# A helical minibinder against archaeal S-adenosylmethionine decarboxylase

## The starting design and its site

The starting design was a 68-residue minibinder that laid two helices across the β-strands of its target, an archaeal S-adenosylmethionine decarboxylase proenzyme.

Target sequence: MGALGYNIFADMYGCDNVLDDVEYLRGVMKEAAIKGNMSIVRTIFHRYETHGVTGVVIVKESHLAIHTWPEYSFASVDIFLCGTKSNPYEALKYIELKLRPKKVYTHSIERGMAIEYERIK

Starting binder sequence: GDDDDDSDAEVAARVLRKYGDVIESAREQVVIAINNPNMSPPIVRLIIEHAVRLVELLIEDEIEEQRQ

Here is the predicted structure of the unmutated complex.
């Protein structure tokens, strides 16, 4: 494991009808962070009057983010972690348990040879 | 000039220092979505709007913190 961090992106289709409930989603994302062995610093959540929720849980040196579109039963989740102490897959598993998507498409990337990245150009 | 307007660059810089990894993650998500031939165009558009809304939310949060 040579990367400074990992991003895990999850596109969740066919979620339960909970995607417009900002307080439920805030609770789900906070508990997901705890299940992933993360230390929560703050949360920033907003429910749009027309559709959906955008939220971020800031954890020490990392984050979890979620965006929802209830009209499409679709949720987009981003988990970024630095280091090796946290378990992003435990966090993702909990989110899936609570949102109950019919299908999840995941994509992960390693981020940040930060020293090499800063030298480019 | 107007005093509050000339801290836009300072707010943006602070947002990038605090939340740069969040913004970069949203950007990567857009790239993945655009390159996914199996994702429907309406969903790709929603993911793009996600990145914009996330940046706006972080900027508003930073501005609100400065006012307190």
């Amino acid at each position: 494991m040579g990367a400074l961090g990992y991003n895990i992106f999850a596109d969740m289709y066919g979620c339960d009808n909970v995607l417009d409930d900002v307080e439920y989603l805030r609770g789900v994302m906070k508990e997901a962070a705890i299940k992933g062995n993360m230390s929560i610093v703050r949360t920033i959540f907003h429910r749009y009057e027309t559709h959906g929720v955008t939220g971020v849980v800031i954890v020490k040196e990392s984050h979890l983010a979620i965006h929802t579109w209830p009209e499409y039963s679709f949720a987009s989740v981003d988990i970024f972690l630095c280091g090796t102490k946290s378990n992003p897959y435990e966090a993702l598993k909990y989110i899936e348990l609570k949102l109950r998507p019919k299908k999840v498409y995941t994509h992960s990337i390693e981020r940040g040879m930060a020293i090499e990245y800063e030298r480019i150009k | 000039g107007d005093d509050d307007d000339d801290s836009d660059a300072e707010v943006a810089a602070r947002v990038l220092r605090k939340y740069g990894d969040v913004i970069e993650s949203a950007r990567e998500q857009v790239v993945i979505a655009i390159n996914n031939p199996n994702m429907s165009p309406p969903i790709v558009r929603l993911i793009i709007e996600h990145a914009v809304r996330l940046v706006e939310l972080l900027i508003e949060d930073e501005i609100e913190e400065q006012r307190q």

All structures and binding outcomes described here came from computational prediction, not from measurement.

Helix 1 of the binder ran from the target's Ile58 and His63 to its Phe9 and His107, with hydrogen bonds to target Asn7 and Ser76. Helix 2 crossed the target's Phe74, Trp69, His67 and Ile44, and ended in salt bridges to target Arg42. Each mutant was built on, and compared with, the baseline, meaning the best design up to that point. Mutated positions are always the binder's.

## The Phe9 patch and the Arg42 edge

The first mutant, with valine in place of Glu28 and arginine in place of Asn38, was predicted to strengthen binding and became the baseline. Glu28 had lain against target Ile109, and valine reached Phe9 as well, plausibly suiting this nonpolar patch better than a carboxylate. Loop position 38 made no lasting contact either way, though its share of the gain was not isolated.

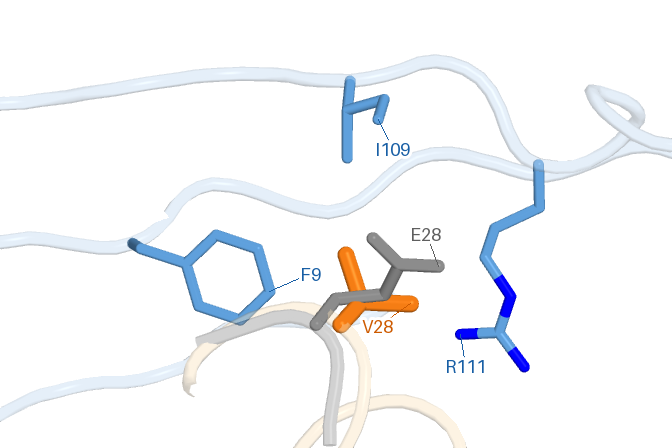
Valine in place of Glu28 near target Phe9, Ile109 and Arg111, with the old side chain gray, the new one orange and target residues blue. Throughout, dashed lines are the polar contacts of just the one model drawn; only those that persist from model to model count as bonds in the text.

Phenylalanine in place of Leu57, together with alanine in place of Asp61, was expected to reduce affinity. Leu57 had rested on target Ile44 and His46, while Asp61 formed a salt bridge with Arg42. The mutant could not be placed reliably. Alanine cannot keep that charge pair, and the ring may have been too bulky.

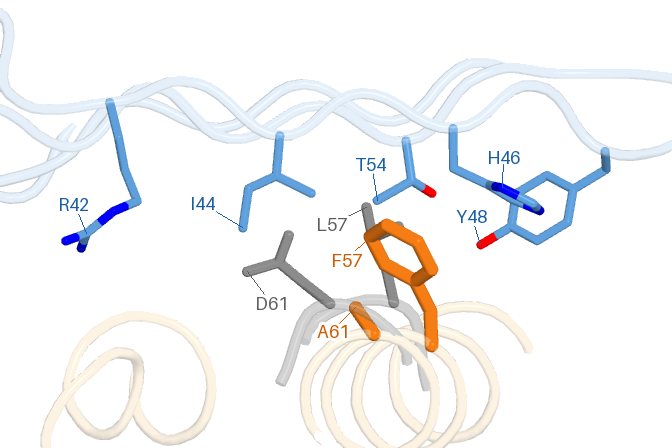
Phenylalanine in place of Leu57 and alanine in place of Asp61, near target Arg42, Ile44 and His46.

## Around His67 and Trp69

Phenylalanine in place of His50 was predicted to bind far better and was carried forward. Histidine had contacted target His67 and Trp69. Phenylalanine kept both and extended to Thr68, Phe74 and Ser76, suggesting that a wholly nonpolar ring filled this aromatic site more completely.

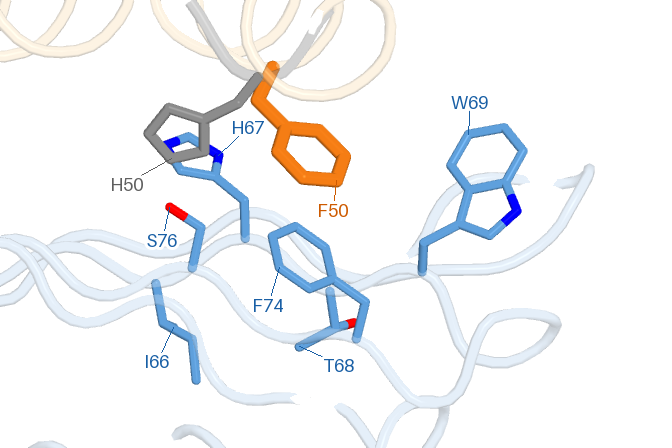
Phenylalanine in place of His50, among target His67, Trp69, Phe74 and Ser76.

The calculation strongly disfavored leucine in place of Glu24 combined with isoleucine in place of Leu46. Glu24 had lain along target Arg111, which leucine only grazed, while Ile46 retained the contacts with target Trp69 and Tyr72. Losing an acid beside the arginine may have mattered, but so may the altered branching at position 46.

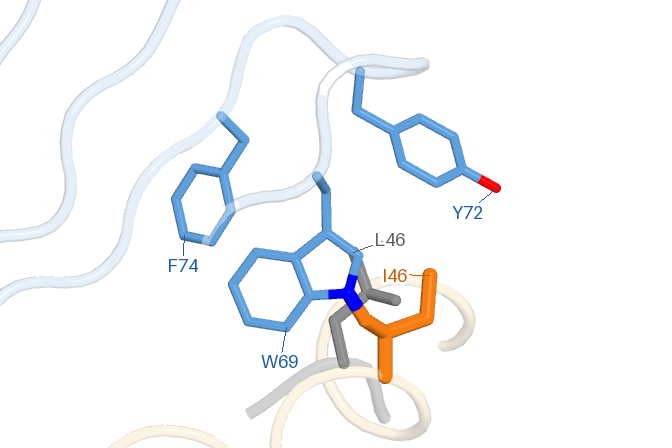
Isoleucine in place of Leu46, beside target Trp69, Tyr72 and Phe74.

## Across the strands, from Ile44 to Arg111

Arginine in place of Leu58 was predicted to weaken binding greatly. Leucine had only brushed target Ile44, yet the mutant had no dependable bound arrangement. A charge may have been hard to accommodate so near the target's nonpolar strands.

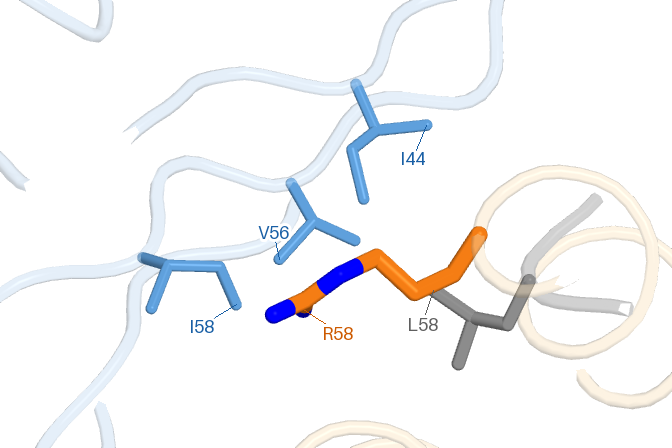
Arginine in place of Leu58, laid onto the earlier design's pose near target Ile44, Val56 and Ile58.

With arginine in place of Gln29, predicted binding was about unchanged, and the baseline stayed. The side chain remained against target Phe9 but exchanged a hydrogen bond to Ser76 for a salt bridge to Asp11. Contacts elsewhere were both gained and lost, so the changes may have cancelled out.

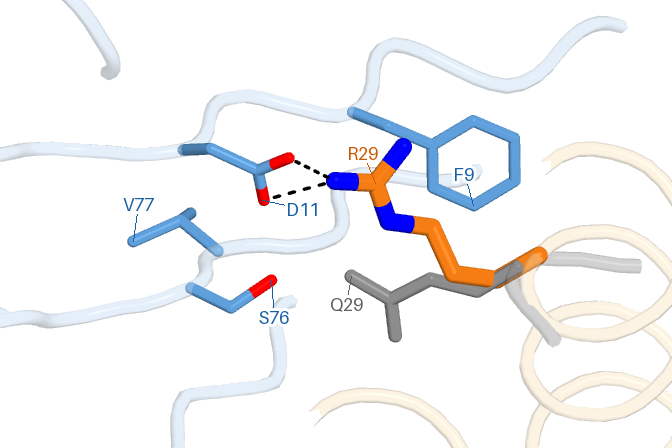
Arginine in place of Gln29, near target Phe9, Asp11 and Ser76.

A mutant carrying leucine in place of Arg53 and valine in place of Leu54 was expected to have much lower affinity. Arg53 had touched target Tyr48 and Trp69, with a backbone hydrogen bond to Tyr48, and Leu54 had met His67. No trustworthy pose emerged, perhaps because the shorter side chains could not span these gaps.

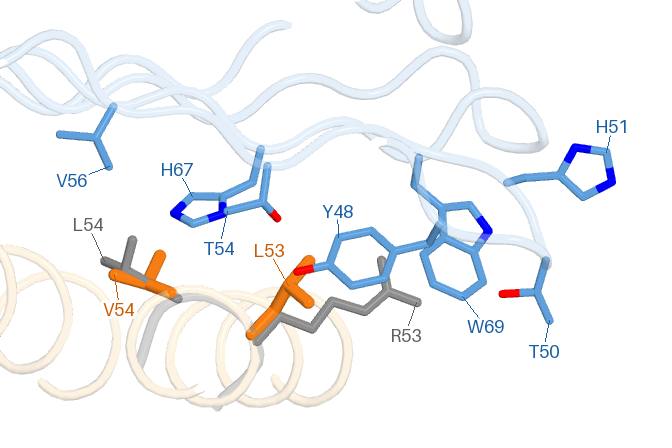
Leucine in place of Arg53 and valine in place of Leu54, laid onto the earlier pose near target Tyr48, His67 and Trp69.

Asparagine in place of Ile47 was strongly disfavored by the calculation. Isoleucine had leaned on target Phe74, whereas asparagine found no stable partner, and the salt bridge from binder Asp21 to target Arg111 also disappeared. A small polar amide was probably a poor match for the aromatic ring.

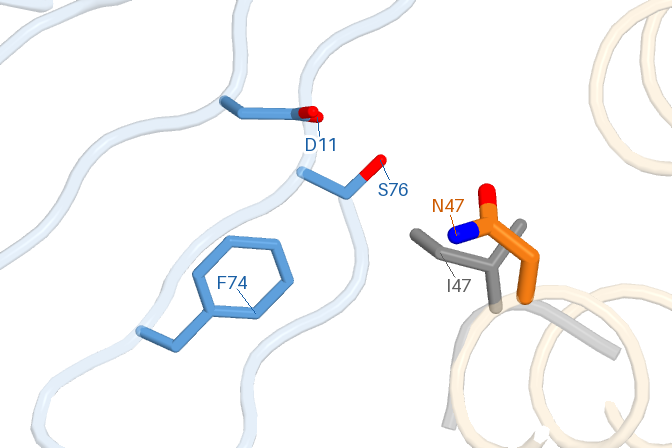
Asparagine in place of Ile47, near target Asp11, Phe74 and Ser76.

Tyrosine in place of Glu24, paired with alanine in place of Leu54, was predicted to bind far worse. The original residues had met target Arg111 and His67, respectively, and the model could not settle on a pose for the mutant. Either the lost charge or the lost bulk could have been responsible.

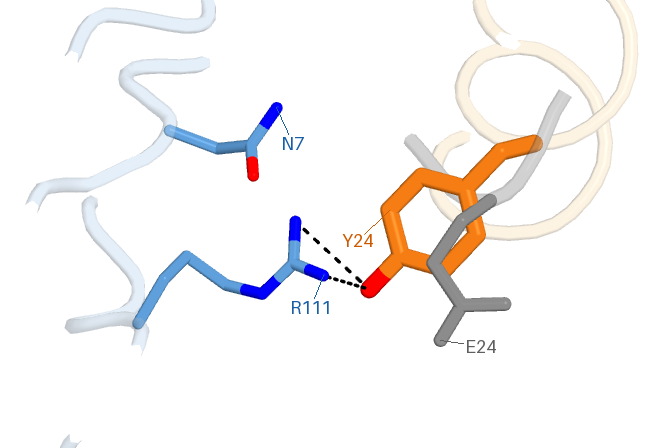
Tyrosine in place of Glu24, near target Asn7 and Arg111.

## The middle of helix 2 and its flanks

Putting tyrosine in place of Phe50 was expected to reduce affinity sharply. The ring kept target His67 and Trp69 but left Thr68, Phe74 and Ser76, touching target Thr54 instead. The added hydroxyl apparently did not fit where phenylalanine had sat.

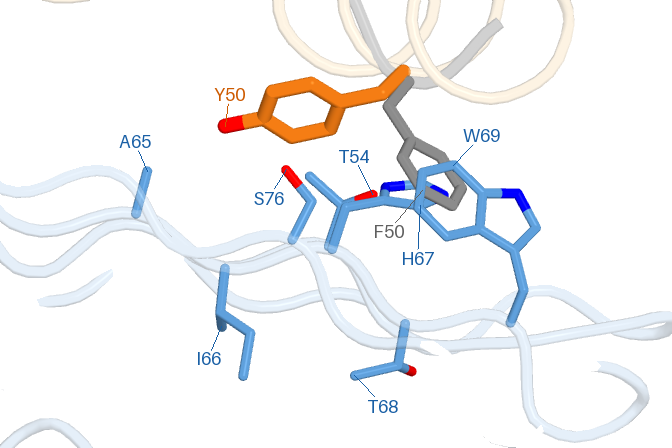
Tyrosine in place of Phe50, near target Thr54, His67, Trp69 and Ser76.

Threonine in place of Leu54 was predicted to weaken binding. The contact with target His67 gave way to a glancing one with the target's Thr54, and binder Phe50 lost target Thr68. Like the valine and alanine mutants, this suggested that position 54 needed leucine's nonpolar reach.

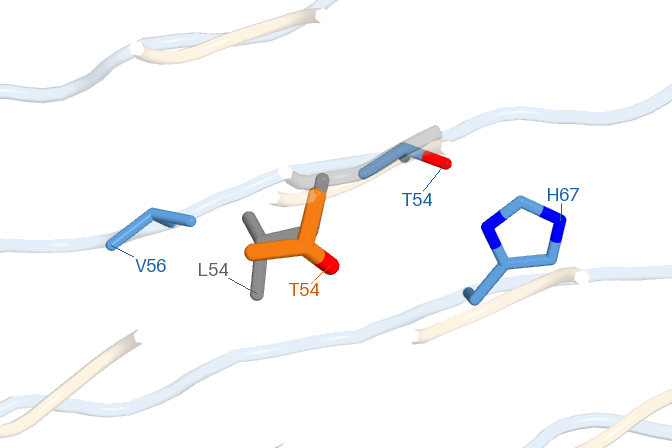
Threonine in place of binder Leu54, near target Thr54, Val56 and His67.

Leucine in place of Val28, along with valine in place of Ile43, was expected to enhance affinity, and this mutant became the baseline. Leu28 kept target Phe9 and traded Ile109 for Arg111, while Val43 drew back from target Tyr13 and Phe74. Binder Leu46 now reached Phe74, Glu49 hydrogen-bonded to target Trp69, and Phe50 shifted from target Thr68 and Phe74 toward Ala65. The gain may have reflected this resettling and could not be assigned to either mutation.

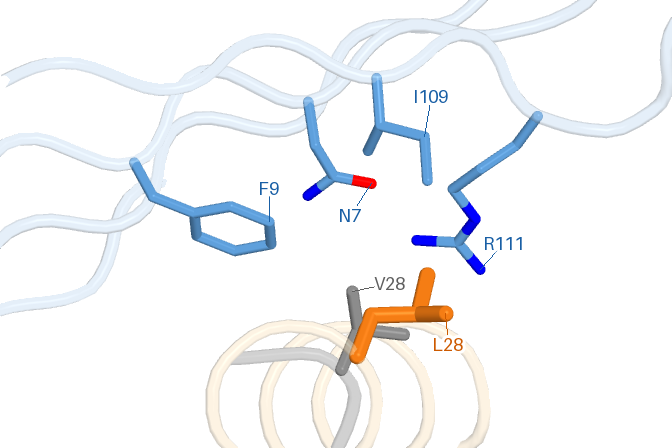
Leucine in place of Val28, near target Phe9, Ile109 and Arg111.

On this baseline, tyrosine in place of Phe50 was again strongly disfavored by the calculation. The ring left target Ala65, Ile66 and Ser76 for Thr54, and binder Glu49 lost its hold on target Trp69. The repeat supported the inference that this site tolerated a hydroxyl poorly.

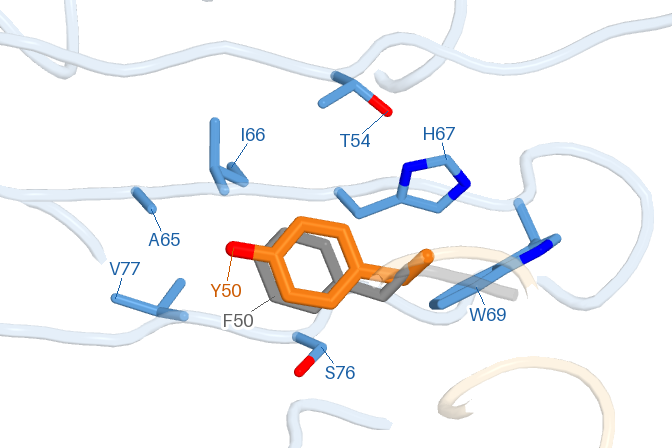
Tyrosine in place of Phe50, near target Thr54, Ala65, Ile66 and Ser76.

## Helix 1 near His63 and Arg111

Isoleucine in place of Val22 with arginine in place of Val31 made little difference to predicted affinity and was not kept. Position 22 still met target His63, position 31 stayed clear of the target, and binder Tyr19 lost target Ile44. The extra carbon at position 22 found no new partner.

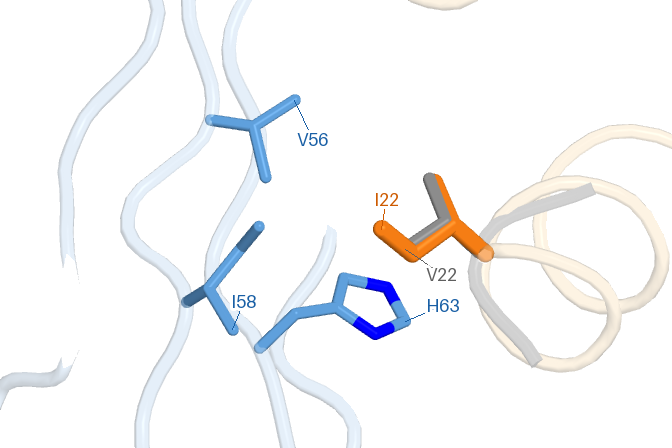
Isoleucine in place of Val22, near target Val56, Ile58 and His63.

Leucine in place of Arg27 was predicted to bind much worse. Neither residue held a contact with the target, and binder Glu24 even gained a salt bridge to target Arg111, so the contacts did not explain the result.

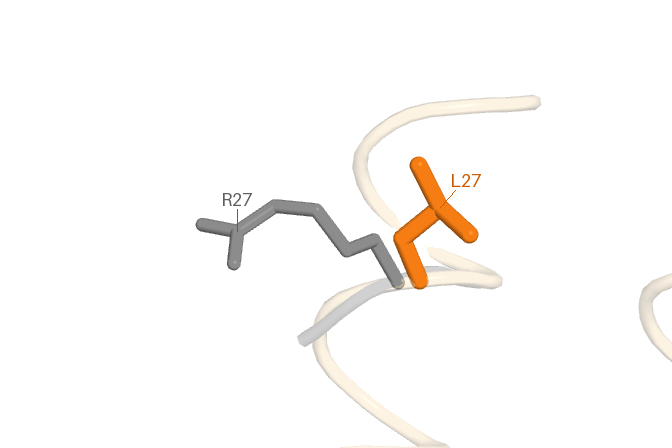
Leucine in place of Arg27, with no target residue close enough to be drawn.

## The ends of helix 2

Tryptophan in place of both Leu46 and Ile47 was expected to cause a large loss of affinity. Position 46 kept target Trp69 but lost Tyr72 and Phe74, while position 47 pressed on Ser76 and no longer brushed Asp11 or Phe74. Hydrogen bonds from binder Tyr19 and Glu49 also vanished, suggesting that the bulky rings had displaced the binder.

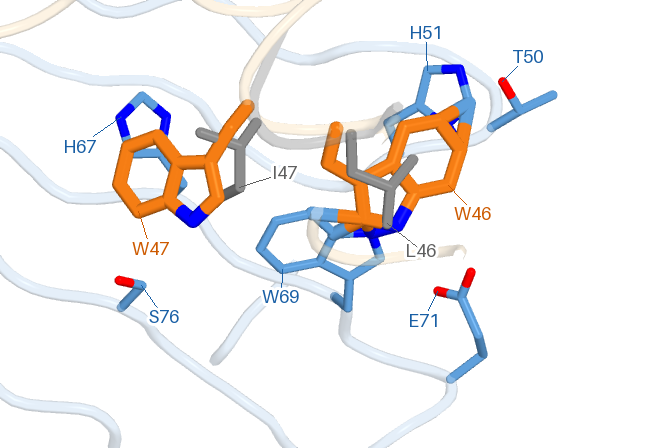
Tryptophan in place of Leu46 and Ile47 near target His67, Trp69 and Ser76, with the old binder laid onto the new pose.

Serine in place of Leu57 plus tyrosine in place of Glu65 was predicted to weaken binding severely. Leu57 had covered target Ile44, His46 and Thr54, and Glu65 had paired with Arg42. The mutant's placement was uncertain, plausibly because it gave up both nonpolar cover and a salt bridge.

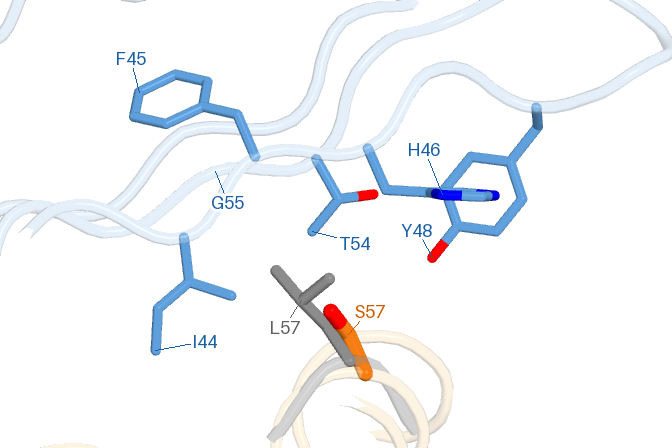
Serine in place of Leu57, laid onto the earlier pose near target Ile44, His46 and Thr54.

## Helix 1 over Phe9

Combining arginine in place of Gln29 with arginine in place of Val31 was disfavored by the calculation. Arg29 kept target Phe9 and the hydrogen bond to Ser76 and added a salt bridge to Asp11, while Arg31 engaged nothing. Both mutations had appeared in earlier neutral mutants, and the contacts left this decline unexplained.

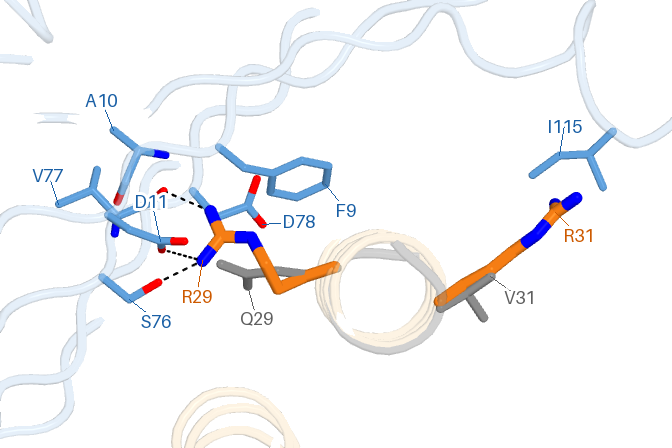
Arginine in place of Gln29 and Val31, near target Phe9, Asp11 and Ser76.

Predicted binding held roughly level with isoleucine in place of Val22 and glutamate in place of Ile32, so the baseline stood. Ile22 still touched target His63, while position 32 moved from target Phe9 and His107 to Ile109. This end of the helix seemed able to accommodate a charge.

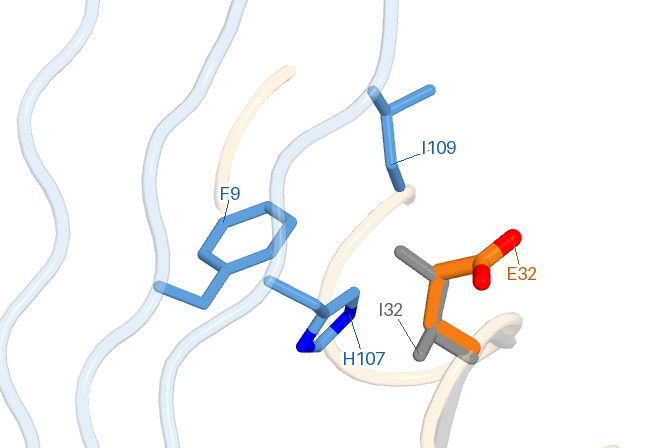
Glutamate in place of Ile32, near target Phe9, His107 and Ile109.

## The final complex

The best design carried leucine in place of Glu28, arginine in place of Asn38, valine in place of Ile43 and phenylalanine in place of His50. It was predicted to bind far better than the starting design, with a confidently modelled interface.

Final binder sequence: GDDDDDSDAEVAARVLRKYGDVIESARLQVVIAINNPRMSPPVVRLIIEFAVRLVELLIEDEIEEQRQ

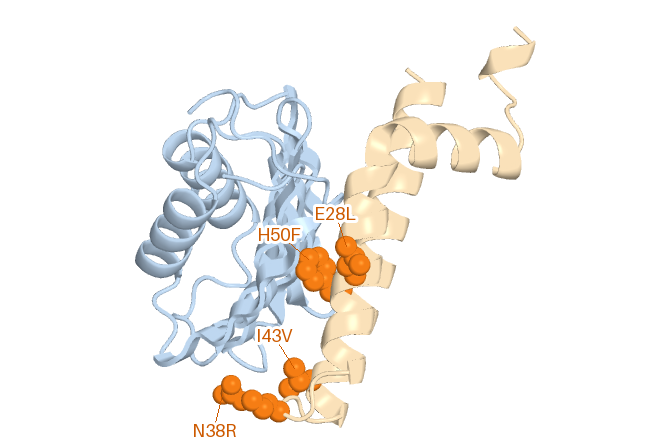
The final complex, with the target pale blue, the binder pale orange and side chains that differ from the start as orange spheres.

## What the target wants from a binder

Above all, the predictions favored phenylalanine at binder position 50, against target His67 and Trp69, over histidine or tyrosine. Around it they favored medium-sized aliphatic residues: Ile47 near target Phe74, Leu54 near target Thr54 and His67 and, on evidence from paired mutations, Leu46 and Leu57. On helix 1, the favored designs had a nonpolar residue at position 28 against target Phe9.

They also retained binder Asp61 and Glu65 facing target Arg42, Glu24 beside target Arg111, and Arg53 along target Tyr48, although none of these was tested alone. The calculations argued against a tryptophan pair at 46 and 47, asparagine at 47, shorter side chains at 54, arginine at 58 and leucine at 27. Positions 22, 29, 31 and 32 appeared more forgiving, apart from arginines at 29 and 31 together, and an added salt bridge to target Asp11 brought no predicted gain.